The target is YhbY from Tissierellia, a small RNA-binding protein involved in ribosome assembly.

Its sequence is: MINAKQRKHLKSIANTLEPKINVGKNSISDNVIAQIDQILEANEIVKIKVLNNNLDDQDEMVQVLLEKLNAEFISHVGSKITLYRKSDNKLIDLPR

The site centres on an acidic helix running from D59 to K68. It offers the carboxylates of D59, E60 and E67, the amide of Q63, and nonpolar surface at M61, V62, V64 and L66. Beside it lie loop residues such as I28, D57 and N70, and a strand bearing F73 and H76.

The binder is a nanobody, and it starts as: AVQLQASGGGFVQPGGSLRLSCAASGFTFSSYAMGWFRQAPGKEREFVSYITGSLGYTYYEDSVKGRFTISRDNSKNTVYLQMNSLRAEDTATYYCAAGDLSSYRRIGEAIDYWGQGTQVTVSS

Here is the predicted structure of the unmutated complex.
Amino acid sequence: MINAKQRKHLKSIANTLEPKINVGKNSISDNVIAQIDQILEANEIVKIKVLNNNLDDQDEMVQVLLEKLNAEFISHVGSKITLYRKSDNKLIDLPR
Amino acid sequence: AVQLQASGGGFVQPGGSLRLSCAASGFTFSSYAMGWFRQAPGKEREFVSYITGSLGYTYYEDSVKGRFTISRDNSKNTVYLQMNSLRAEDTATYYCAAGDLSSYRRIGEAIDYWGQGTQVTVSS
């Protein structure tokens, strides 16, 4: 689990990202999860556009993504969420 | 005051079935994911099953997949665990758990409330 300093560092990276994938509440399929998994493995960080205006649904969608991807939550700004997962590539160097 | 009241435990033969219920009060039920954990004597409490809010995504520990089914009824503020094909190793105290969906944490990382538990005993 990442600490507050590491989260702040990842948030700064997230601010420069464009969304790589759009996800609807009824479209969190195995195929979509596999696509996000590949992005996380290749980049360790991903910004996702959530296609749903209901904030409670967005919170639930974040929970689903975190569980299915074994990922960590970084930020939720508007309808965009950013997730992090350390990969074997070790691309992002986190502060201690 | 928040309460999670688990019930439906009991004694059953191997291969039998039980249905657990957990009635919730004191919080907005639809804003919480609900789950079941279990603890056998001498063992750590372990994850069993979890269901998210209104979208209803479900998760299961590998050893219970295909045998246990979690569900929720938001009109009754109740979560259920249907346990089929029970085995001796399913013997444990089963705990209802609630986690705020807005905490953005994985299962078990952000359990806000725990119930008292209900005993399930599977023995020939």

Numbering is sequential along each chain and follows no antibody scheme. At the outset, the binder's CDR2 gathers around target E60, while its CDR3 reaches across the helix to the strand. Every structure and outcome here comes from computation; none is measured in an assay. Each candidate is built on the best design so far, the template, and compared with it.

Is the I107N candidate a poorer binder than the starting template? Yes, it is predicted to be far poorer. In CDR3, I107 rests against target E67 and hydrogen-bonds to it through the backbone. With asparagine, no reliable binding arrangement emerges. Asparagine could supply the same backbone bond, so the difficulty may lie in placing a small polar side chain where the loop prefers a nonpolar one.

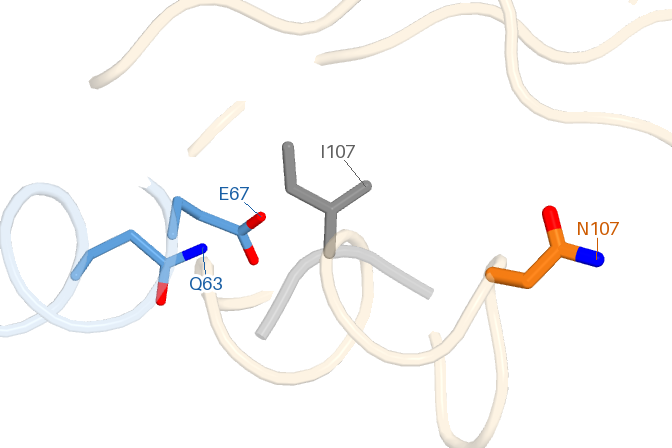
I107N is laid onto the template's pose near target Q63 and E67, with the old side chain gray, the new one orange and target residues blue. Throughout, dashed lines are the polar contacts of just the one model drawn; the discussion ignores those that don't recur across predictions.

Does T52S+Y59R make the binder less effective? No, it is predicted to be more effective, and it becomes the template. Both substitutions are in CDR2. S52 keeps threonine's hydrogen bond and contact with target E60. Where Y59 only leaned on target E67, R59 adds a salt bridge and a hydrogen bond to its backbone. Binder Y50 also engages target Q63. Pairing a positive charge with the acidic helix is a plausible gain, though the two substitutions cannot be separated.

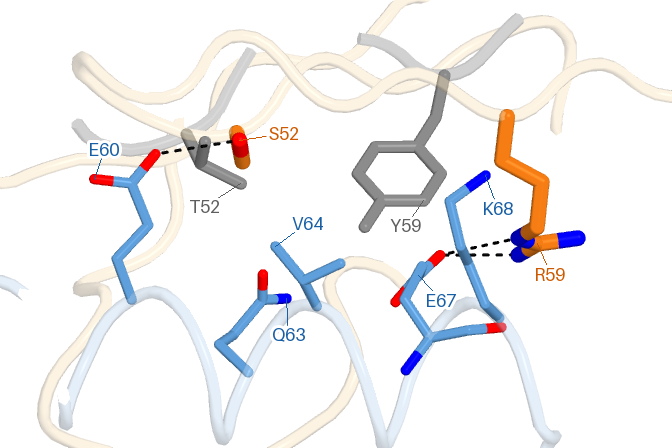
T52S+Y59R is shown beside target E60, Q63 and E67.

Is L55R+Y104F favourable or unfavourable for binding? Strongly unfavourable, by prediction. In CDR2, L55 lies against target E60 and M61. In CDR3, Y104 hydrogen-bonds to target D59 and H76 while nestling against V62 and F73. The candidate has no dependable pose. Phenylalanine lacks the hydroxyl for those bonds, and arginine puts a charge in place of a nonpolar contact, so either could be responsible.

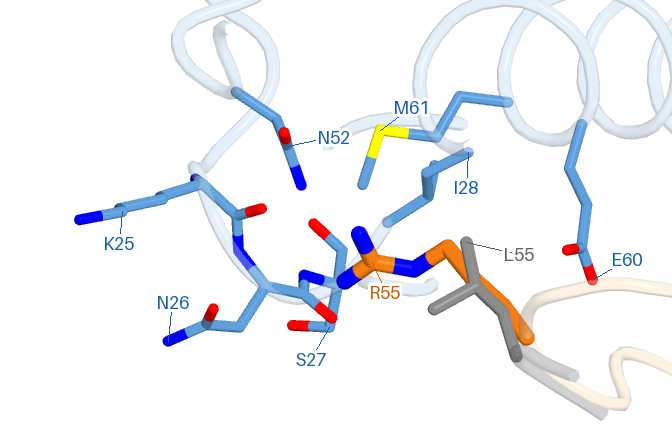
L55R is overlaid on the template's pose among target I28, E60 and M61.

Is binding lost with S52N+Y57W? Yes, predicted binding declines sharply. The template's S52 hydrogen-bonds to target E60, and Y57, also in CDR2, touches target S27, I28 and V64 and bonds to the I28 backbone. Both replacements are larger and might crowd the loop, but the candidate cannot be placed with enough certainty to tell.

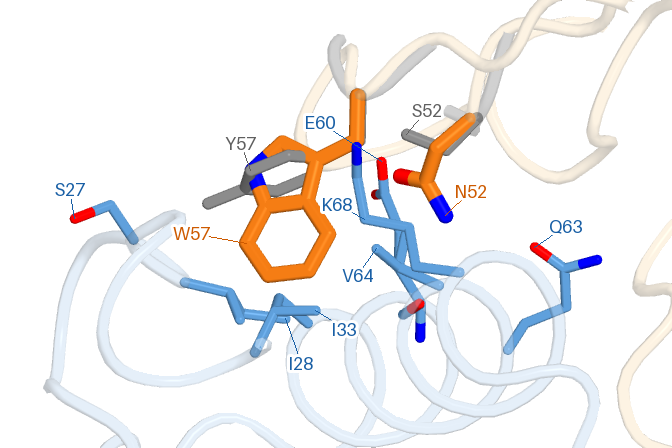
S52N+Y57W is superimposed on the template's pose near target I28, E60 and V64.

Should we expect Y50F+S54N to boost binding? No, expect a decline. In CDR2, Y50 hydrogen-bonds to target Q63 and contacts both Q63 and E67, whereas F50 only grazes Q63. Position 54 keeps its backbone bond to target E60. The visible loss is at position 50, but that does not establish the cause, since asparagine may carry a cost of its own.

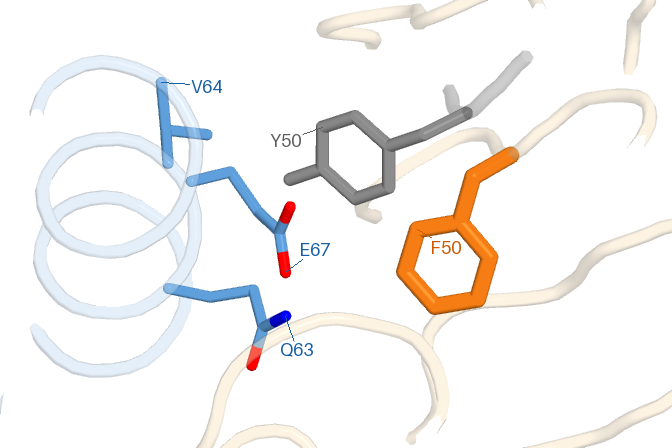
Y50F is shown with target Q63, V64 and E67.

Is the Y104I+R105N candidate a poorer binder than the template? Yes, much poorer in the prediction, with no trustworthy pose. Isoleucine has neither the ring that Y104 sets against target V62 and F73 nor the hydroxyl that reaches D59 and H76. Its neighbour R105 bonds to target Q63 through the backbone, which asparagine could in principle do too. That casts suspicion on losing the tyrosine, without clearing R105N.

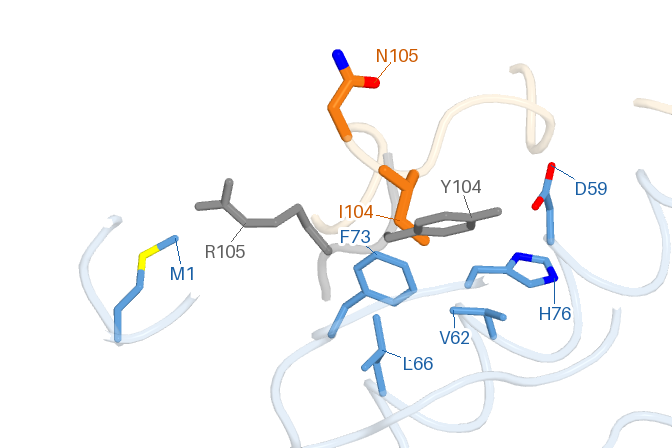
Y104I+R105N is shown near target M1, D59, F73 and H76.

Does I107F render the binder less effective? No, the computed binding improves, and F107 joins the template. The backbone bond to target E67 remains, while isoleucine's packing against that residue disappears. The contacts therefore do not explain the gain. Perhaps the larger nonpolar side chain supports the shape of CDR3.

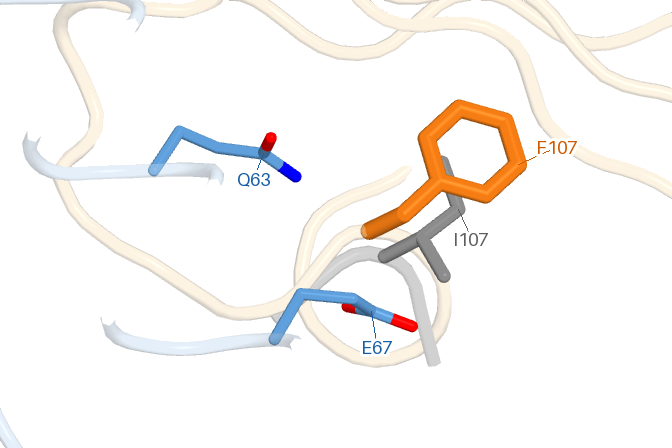
I107F is shown beside target Q63 and E67.

Does R59Y+R106I count as favourable or unfavourable? It is predicted to be very unfavourable, and no convincing complex forms. The template's R59 makes a salt bridge with target E67. In CDR3, R106 lies along target L66 and E67 and hydrogen-bonds to N70 and the backbone of A71, bonds that an isoleucine side chain cannot make. Since the starting design docks with Y59, losing R106 seems the likelier reason for the lost pose.

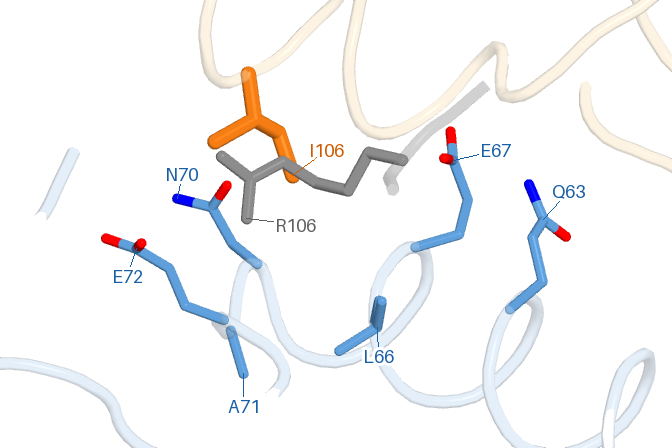
R106I is laid onto the template's pose near target L66, E67, N70 and A71.

Does binding suffer with S52T+F107Y? Yes, modelled binding falls steeply. Yet T52 retains the contacts with target E60, and Y107 retains the backbone bond to target E67. Nearby, binder S54 trades its bond to target E60 for one to D57, which binder L55 now touches too. These modest shifts do not readily explain so large a drop, and neither the added methyl nor the added hydroxyl can be singled out.

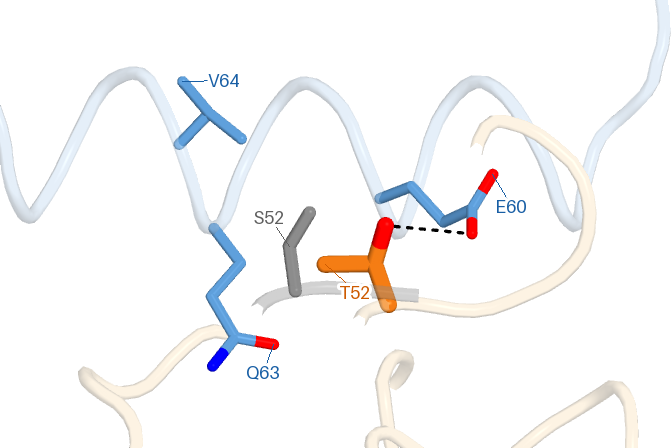
S52T is shown with target E60, Q63 and V64.

Should we expect a boost from L55K+R106V? No, expect a large decline, with no well-defined pose. Lysine puts a charge where L55 meets target E60, and valine cannot reproduce the bonds from R106 to target N70 and A71. Both a positive residue at 55 and a branched one at 106 have fared badly before, but always alongside another substitution.

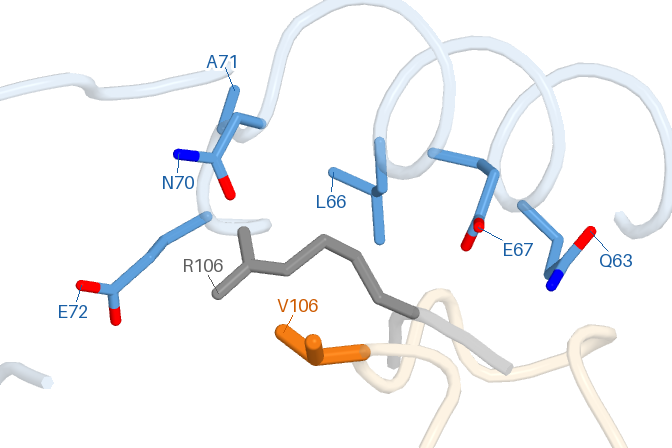
R106V is overlaid on the template's pose beside target L66, N70 and A71.

Is the L55M+G99E candidate a poorer binder than the template? No, it is predicted to be better, and both substitutions carry forward. In this template L55 touches only target E60. M55 keeps that contact and its backbone bond, and also reaches target I28, D56 and M61, suggesting that a flexible, uncharged chain suits the space between helix and loops. In CDR3, E99 hydrogen-bonds to target Q63, where glycine had no lasting contact. Either gain may outweigh binder Y104 no longer packing against target H76.

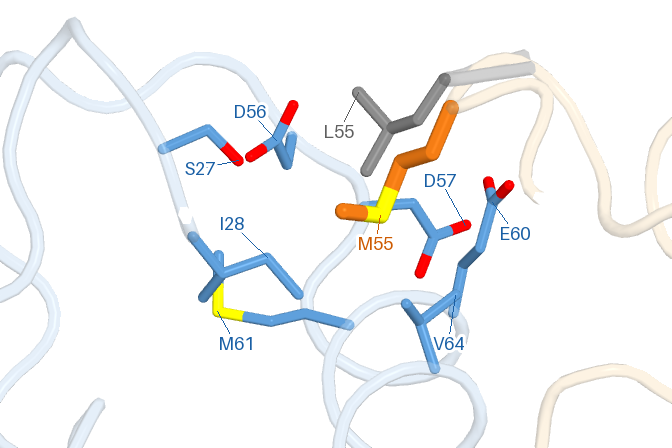
L55M is shown among target I28, D56, E60 and M61.

Does L101F+S102K leave the binder less effective? No, it is modelled as more effective and becomes the template. In CDR3, L101 contacts target E60, and F101 covers both D59 and E60. K102 touches target D59 as serine did; its charge may suit the acidic surroundings, although no salt bridge appears. Binder M55 gains contact with target V64, while binder E99 loses its bond to target Q63, so that bond looks dispensable.

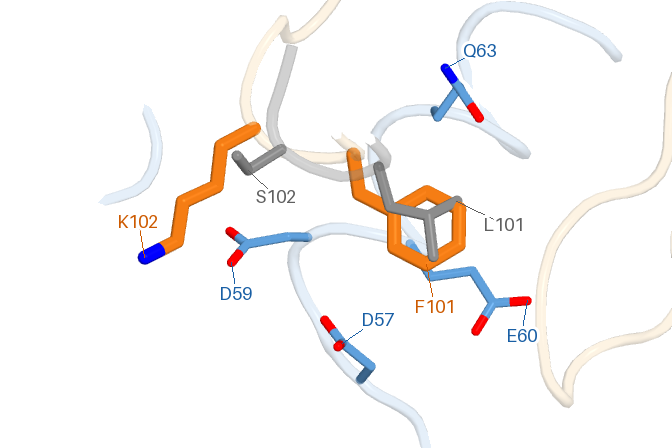
L101F+S102K is shown near target D57, D59 and E60.

Would you call R59T+Y104F favourable or unfavourable? Unfavourable, according to the prediction. T59 touches and hydrogen-bonds to target E67 but gives up the salt bridge. F104 keeps only target F73, losing the bonds to D59 and H76 and the packing against D59 and V62. Binder M55 also shifts from target I28, D56 and V64 toward K25 and D57. Either lost polar interaction could contribute to the decline.

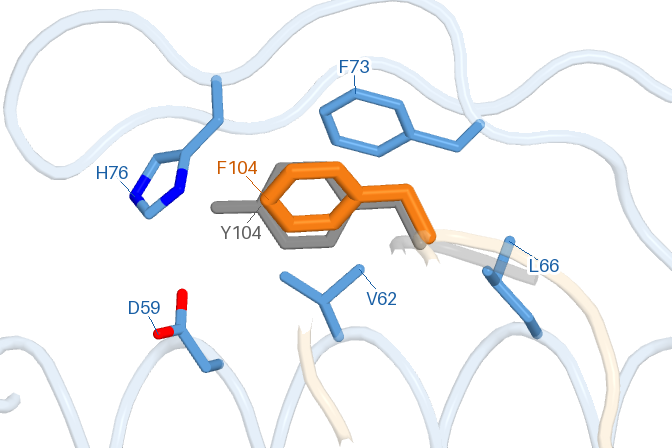
Y104F is shown with target D59, V62, F73 and H76.

Is binding lost with G53K+R105V? Yes, computed binding drops greatly, although the contacts look attractive. In CDR2, K53 keeps glycine's backbone bond to target E60 and adds a salt bridge with D57. V105 keeps the backbone bond to target Q63 and removes a positive charge near target R7. The contacts leave the drop unexplained. Glycine may permit a turn that lysine strains, or branched valine may disturb CDR3.

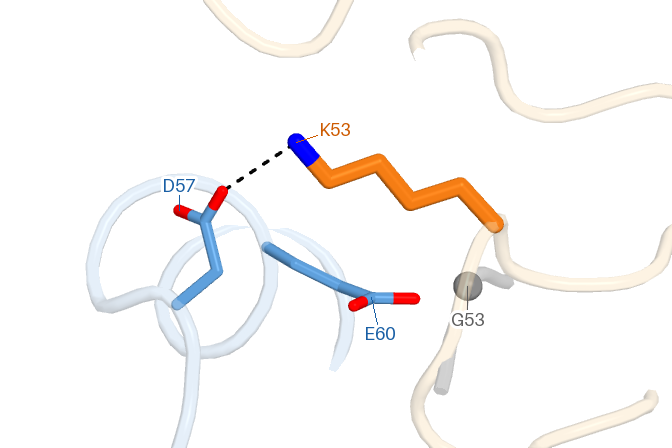
G53K is shown beside target D57 and E60.

Should we expect Y104W to boost binding? No, expect it to weaken. Tryptophan touches only target F73, giving up tyrosine's hydrogen bonds to D59 and H76 and its contact with V62. Because this substitution comes alone, the cost belongs to position 104. An aromatic ring is apparently not enough: the site seems to favour tyrosine's size and the placement of its hydroxyl.

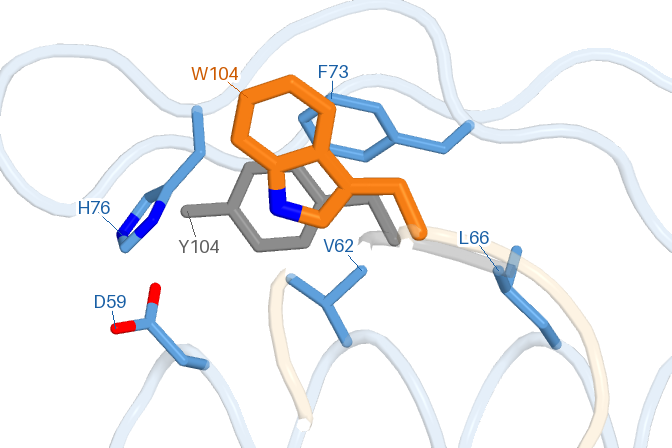
Y104W is shown near target D59, V62, F73 and H76.

Is the Y50V candidate a poorer binder than the template? No, it is predicted to be about equivalent, and the template keeps Y50. Valine gives up the hydrogen bond to target Q63 and the packing against Q63 and E67, while binder Y57 gains a hydrogen bond to target E67. Either that compensates, or Y50 contributes less than its contacts suggest.

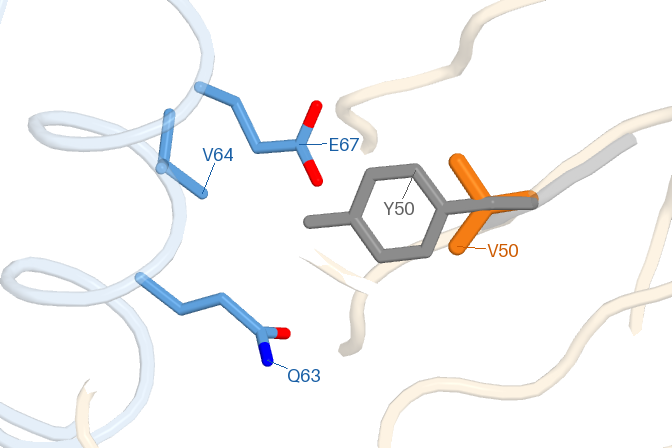
Y50V is shown with target Q63, V64 and E67.

The best design overall carries T52S+L55M+Y59R+G99E+L101F+S102K+I107F. It is predicted to bind far better than the start, with a confidently modelled interface.

Its sequence is: AVQLQASGGGFVQPGGSLRLSCAASGFTFSSYAMGWFRQAPGKEREFVSYISGSMGYTRYEDSVKGRFTISRDNSKNTVYLQMNSLRAEDTATYYCAAEDFKSYRRFGEAIDYWGQGTQVTVSS

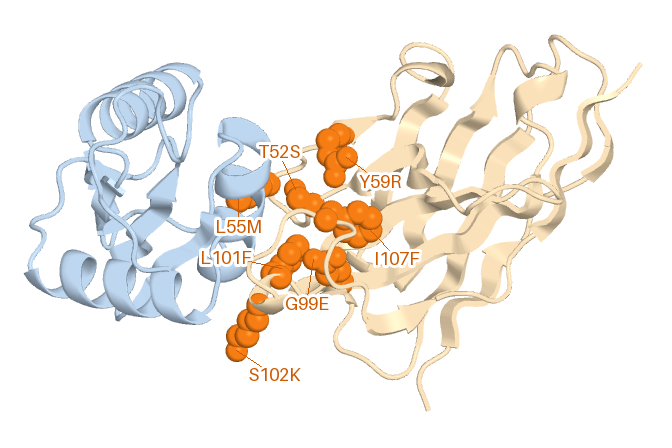
The whole final complex shows the target in pale blue and the binder in pale orange, with side chains that differ from the start as orange spheres.

What, then, does this target want from a binder? In CDR2, the predictions favour a compact turn around target E60, held by S52 and the backbone of residues 53 to 55. They favour a flexible nonpolar methionine at 55, reaching target I28, M61 and V64, with Y57 lying on the helix and an arginine at 59 pairing with target E67. Position 50 can accept valine.

In CDR3, they favour tyrosine at 104 to bridge target D59 and H76, arginine at 106 to engage target L66, E67 and N70, and phenylalanine at 107, with F101 and K102 covering target D59. The preferences at 104 and 107 rest on single substitutions, while the others are inferred from pairs and contacts.

The predictions argue against replacing Y104 or putting asparagine at 107. More tentatively, they disfavour tyrosine at 107, short branched residues at 106, added bulk at 52 to 54, and positive charge at 55. Even on this acidic helix, an added positive charge or a new salt bridge does not guarantee better predicted binding.